Researcher: The target is a DUF952 domain-containing protein from Xanthomonadales: MITSSGPRPAHIFHFADATQWAEQRLCGEYAPPGWEREGFIHCATAEQIPGVAQRHLQGRTNLLRLTLAAADLGDCLRYDWSEASGDWYPHVYSPIPVSAVCAAEIFLPEQGSVA

The starting design is a 94-residue minibinder: GLTITVTATYEDGSQTILEFDKRKKKLEAKRRDSKGKVRDVSKEARKALKELGISEEELAKASLKEIMSAFLRILLKEFNSGIQKDFALRRTLN

Modelled complex:
């Protein structure tokens, strides 16, 4: 089968401000401020993280990488084509339920990895 | 006065708790192991803050975001054991 993205991974990732995450988790769901403007939350596959970090996260502090169980996002998880990147990126079309978050790890953008 | 408390919870259920009282200008820290036993680690946390080049006086003037960033750096520097499962933030007025 010929596809642009191959099989969907079991886990995807979102980069959250640690303060925002810590406050919102008490309410049972998380979305970054202003997500309503686009109507979805930006995520990345593991393979996409280095590029996302280099293009969008450099200089950012106070970051957590949230690991999300794709199965727990249901129909709200869609892969949308990015012309700029030439790839399909996972987007979540609702606030992320805290129950879908498997881990929240300190992220260092210059290394493209968790600490 | 304002007190900022962060609790990091690790995969094994253990925790590191950092607390900064802006009026007292005092950083305190505790470790709770997976069995719930608590140990004071304030000396280790204050050493980490000093090694990061941040005084408690400076932290007392800092924004919430800056205090949180310092806390994450302390956790990474001195208390980075295993995968961190969650973070909780509490703000207390006193």

How does it sit?

Modeller: Every structure and outcome here is a computational prediction, with no assay behind it. The binder's third helix lies against target A18, N62 and I106. The following loop meets target E105 and I106, and the fifth strand reaches target W21, E23, R25 and L64.

Researcher: Take S69T, L76F, N80T and D86Y. Helical S69 grazes target T61 and N62, L76 contacts target I106, L108 and A115, and loop residue N80 brushes that alanine. Strand residue D86 bonds to target W21 and R25. How does this mutant fare in prediction?

Modeller: Far worse, with no reliable pose. Tyrosine cannot keep aspartate's salt bridge, which may contribute.

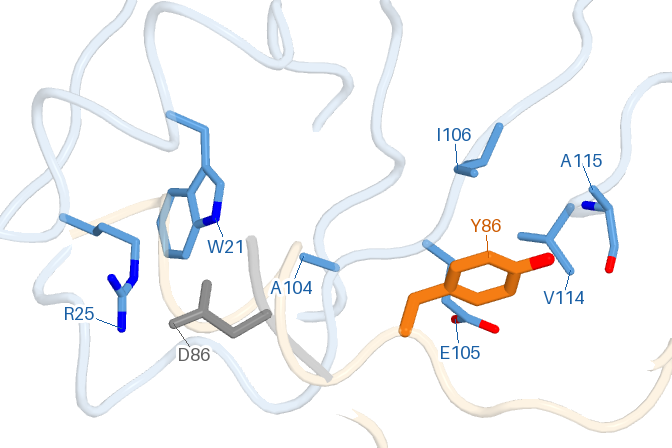
D86Y overlaid on the earlier pose near target W21 and R25, with the old side chain gray, the new orange and the target blue. Throughout, dashed lines are the polar contacts of just the one model drawn; the text goes by what most predictions agree on, which may be fewer bonds.

Researcher: Binder K65 rests on target N62, M68 on target A18, and K85 skims target C102 to A104. Do K65S, M68L and K85R weaken predicted binding?

Modeller: Yes, greatly, and no dependable pose emerges. Shortening two helix side chains may loosen the packing.

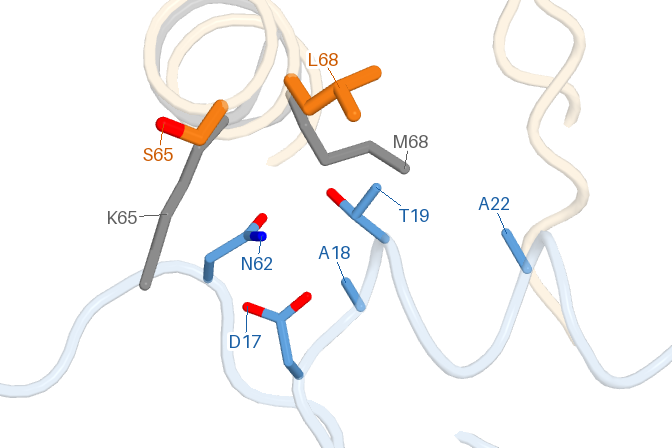
M68L and K65S overlaid on the earlier pose near target A18 and N62.

Researcher: Binder L75 grazes target I106, F87 contacts target L64 and I106, and L89 brushes target T19, A22 and E23. Do L75M, F87Y and L89N sacrifice computed strength?

Modeller: Yes, heavily, leaving the pose uncertain. Tyrosine's hydroxyl may sit poorly against nonpolar residues.

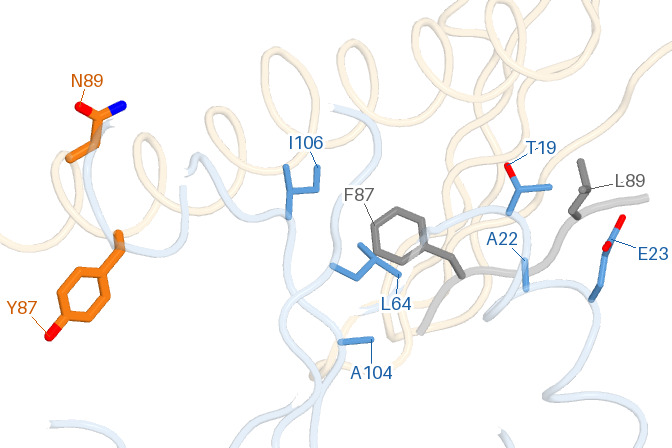
F87Y and L89N overlaid on the earlier pose near target A22, L64 and I106.

Researcher: From those same starting contacts, do L75F, D86Y and F87W reduce predicted affinity?

Modeller: Yes, sharply, without a trustworthy pose. Three larger aromatics could crowd the interface.

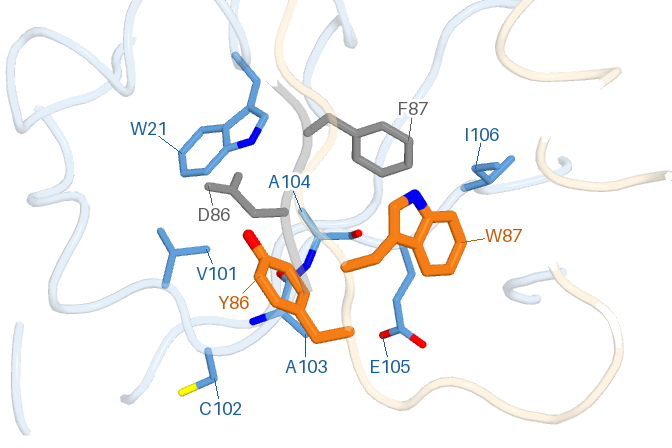
D86Y and F87W overlaid on the earlier pose near target W21 and I106.

Researcher: Binder L72 contacts target N62 and I106, I83 meets target E105, K85 skims target A104, and R91 pairs with target E23. Summarise the expected consequence of L72M, I83E, K85E and R91F.

Modeller: Greatly reduced binding, with no settled pose. The mutant gives up a salt bridge and adds acids near target E105, plausibly causing repulsion.

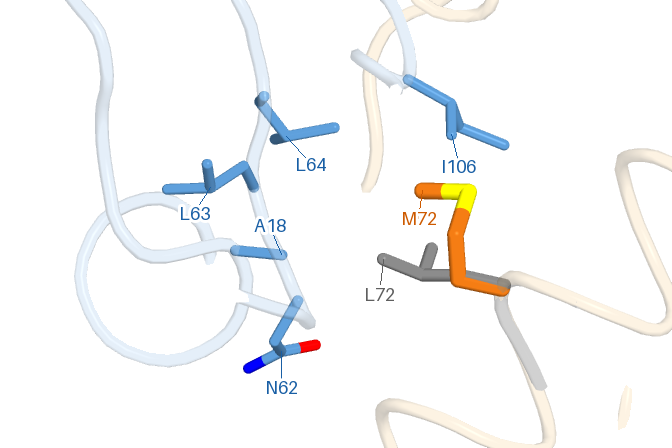
L72M overlaid on the earlier pose near target N62 and I106.

Researcher: Binder K65 touches target N62, K85 brushes target A104, and D86 holds target W21 and R25. How do K65L, K85F and D86E compare in the model?

Modeller: Far worse. Glutamate keeps the charge with a longer reach, but without a credible pose the cause is unclear.

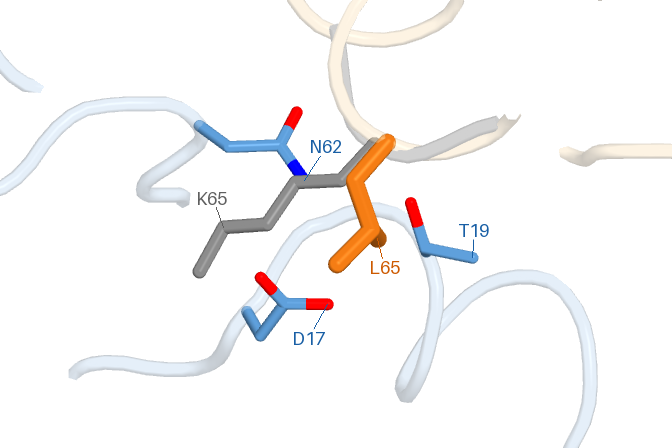
K65L overlaid on the earlier pose near target D17, T19 and N62.

Researcher: Binder L76 spans target I106, L108 and A115, and loop residue Q84 leans on target I106. Do L76A and Q84M weaken predicted binding?

Modeller: No, they strengthen it greatly, and this mutant becomes the running best. A76 keeps only target I106. M84 lies against target E105 and I106 and makes a backbone hydrogen bond with target A104. Less helix bulk and a nonpolar loop residue may improve seating, though their shares are inseparable.

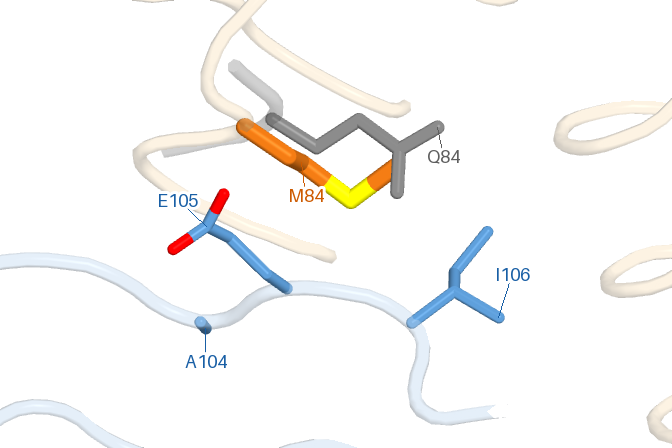
Q84M beside target A104, E105 and I106.

Researcher: Now binder L64 grazes target T19, M68 rests on it, and L72 contacts target N62 and I106. Do L64R, M68V and L72I sacrifice modelled strength?

Modeller: Yes, badly. R64 pairs with target E23, but binder R91 loses that partner and K65 loses its salt bridge to target D17. V68 hardly reaches the target, and I72 trades target N62 for A18. These β-branched residues may fit the helix poorly.

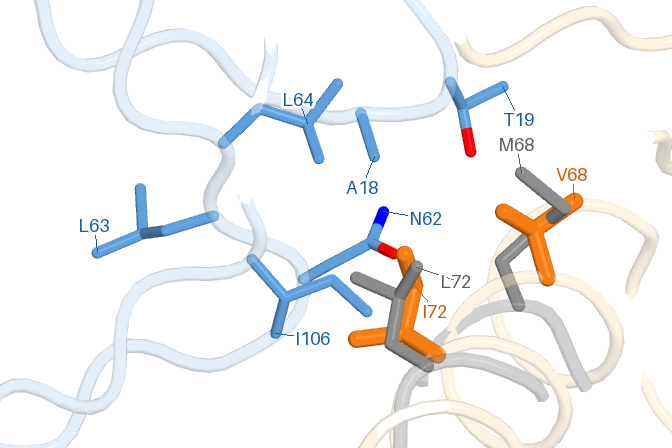
L72I and M68V near target A18, T19, N62 and I106.

Researcher: Binder S69 skims target T61 and N62, and K85 hydrogen-bonds to target C102's backbone. F87 contacts target A18 and L64, with a backbone bond to W21. Do S69T, K85T and F87V reduce predicted affinity?

Modeller: No, it stays about level, and the running best stands. T85 loses its bond and V87 keeps only target L64. T69 gains packing against target T61 and a backbone bond to N62, perhaps compensating.

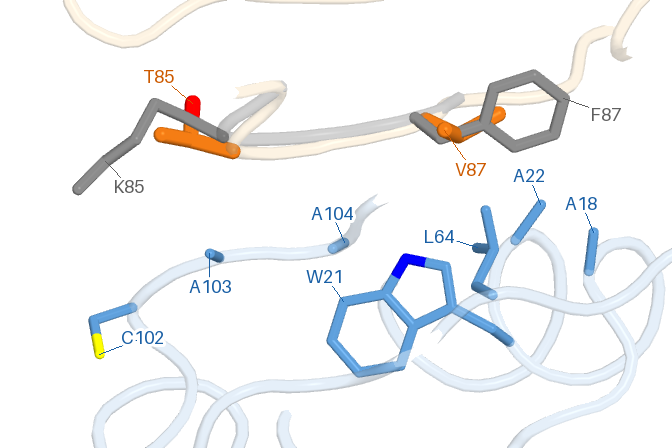
F87V and K85T near target W21, L64 and C102.

Researcher: With binder L72 still on target N62 and I106, and F87 as before, summarise the computed effect of L72I with F87V.

Modeller: Much reduced binding. I72 again shifts toward target A18, V87 retains only target L64, and binder L75 leaves target I106. Since F87V was tolerated in other company, L72I is the likelier cause, though it is never tested alone.

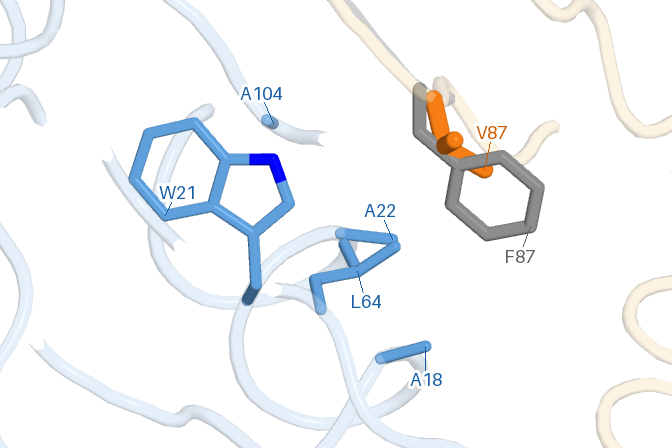
F87V near target A18, W21 and L64.

Researcher: Binder M68 meets target T19, L72 meets target N62 and I106, and D86 and R91 pair with target R25 and E23. How do M68Q, L72F, D86N and R91T fare in prediction?

Modeller: Far worse, with no convincing pose. Removing both charges may cost the strand its anchors.

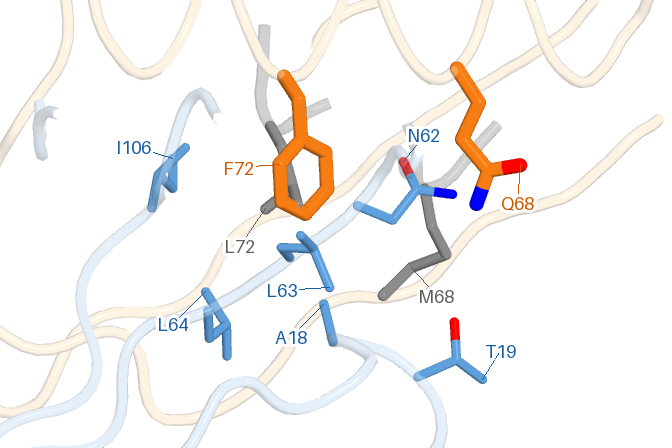
L72F and M68Q near target T19, N62 and I106.

Researcher: Binder L64 brushes target T19, L72 and A76 share target I106, and A88 grazes target A22 and R25. Do L64T, L72A, A76S and A88G weaken expected binding?

Modeller: Yes, severely, and the pose is unresolved. Nonpolar surface shrinks, and glycine may loosen the strand.

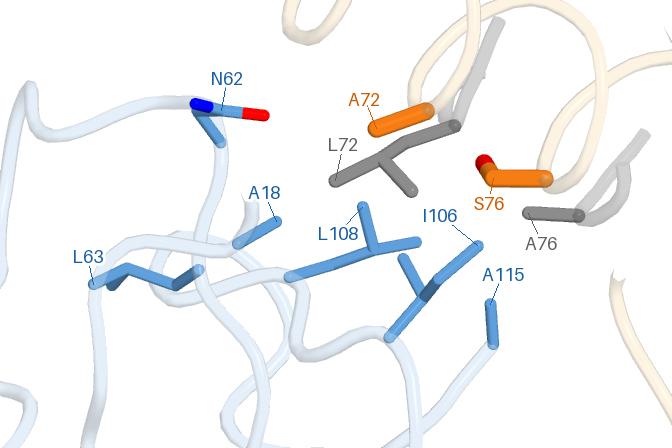
L72A and A76S near target N62 and I106.

Researcher: Binder L72 covers target N62 and I106, while D86 pairs with target R25. Do L72N and D86L sacrifice predicted strength?

Modeller: Yes, a great deal, with no firm pose. A nonpolar contact turns polar and a charged one oily, so both probably mismatch their partners.

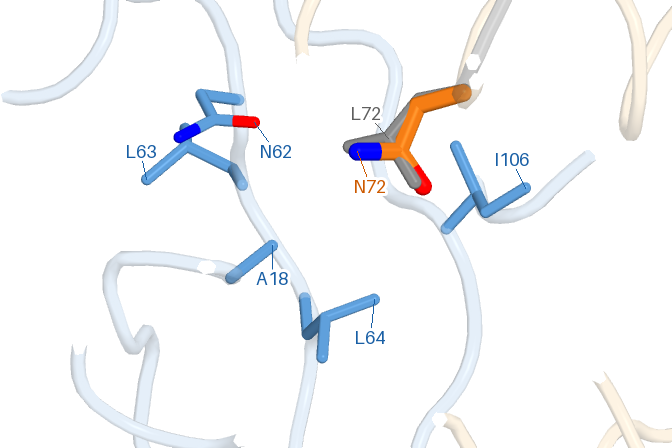
L72N overlaid on the earlier pose near target N62 and I106.

Researcher: Helical E78 has no lasting target contact, I83 touches target E105, and F87 meets target A18, W21 and L64. Do E78R, I83V and F87L reduce modelled affinity?

Modeller: No, they raise it, giving a new running best. R78 stays clear, V83 keeps target E105, and L87 keeps only target L64. Binder D86 regains packing against target R25, so smaller neighbours may help the strand settle.

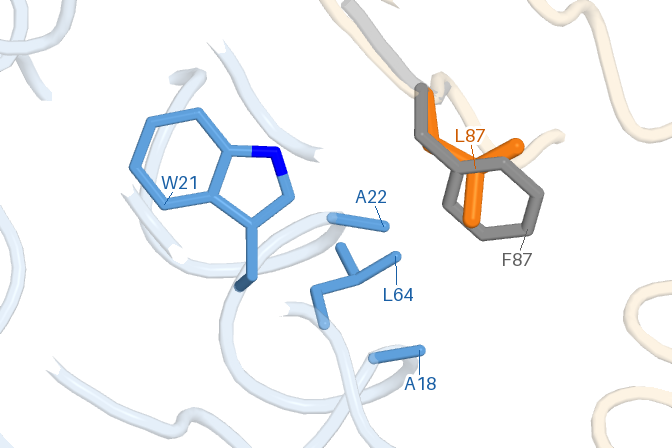
F87L near target A18, W21 and L64.

Researcher: Binder T9, S34 and E56 make no persistent target contact, while K65 pairs with target D17 and touches N62. Summarise the predicted consequence of T9I, S34A, E56P and K65D.

Modeller: Enhanced binding, and all four carry forward. D65 hydrogen-bonds to target T19 but sits near the like-charged D17, and binder R73 loses a salt bridge to target E110. The contacts do not explain the gain. The other three mutations remain off the interface and might act through the fold.

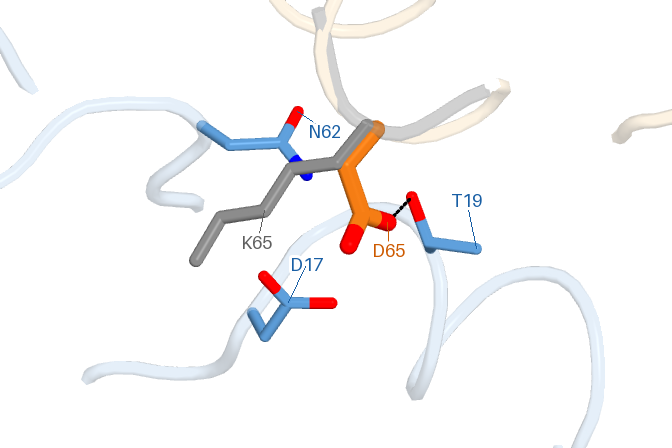
K65D near target D17, T19 and N62.

Researcher: Binder D65 bonds to target T19, and L87 rests on target L64. How do D65G and L87I compare in prediction?

Modeller: About equally, so neither is kept. Both new residues only skim the target, while binder M68 gains target N62. Relief from repulsion by target D17 may offset the lost bond.

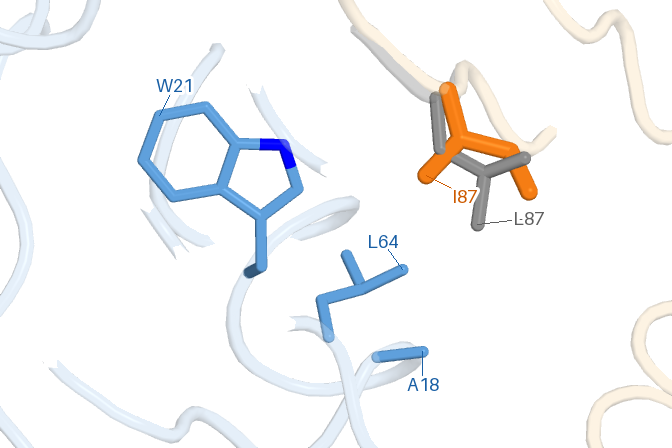
L87I near target A18, W21 and L64.

Researcher: Which design is best overall?

Modeller: The mutant carrying T9I, S34A, E56P, K65D, L76A, E78R, I83V, Q84M and F87L. It has a confident modelled interface and is predicted to bind far better than the start: GLTITVTAIYEDGSQTILEFDKRKKKLEAKRRDAKGKVRDVSKEARKALKELGISPEELAKASLDEIMSAFLRILAKRFNSGVMKDLALRRTLN

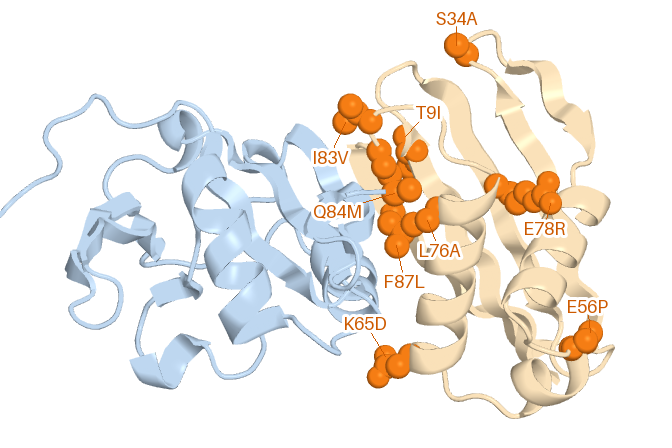
The final complex, with the target pale blue, the binder pale orange and changed side chains as orange spheres.

Researcher: What does this target want from a binder?

Modeller: The predictions favor nonpolar cover for target I106 from binder L72, L75 and M84, with little bulk at 76 and M68 against target A18 and T19. Binder 84 and 85 supply backbone bonds to target A104. D86 suits target W21 and R25, and R91 suits target E23. Position 87 takes a modest hydrophobic side chain against target L64, while 65 needs no positive charge.

Avoid replacing binder M68, L72, D86 or R91, or putting tyrosine or tryptophan at 87. Every such mutant is predicted to be far worse, although each also carries other mutations.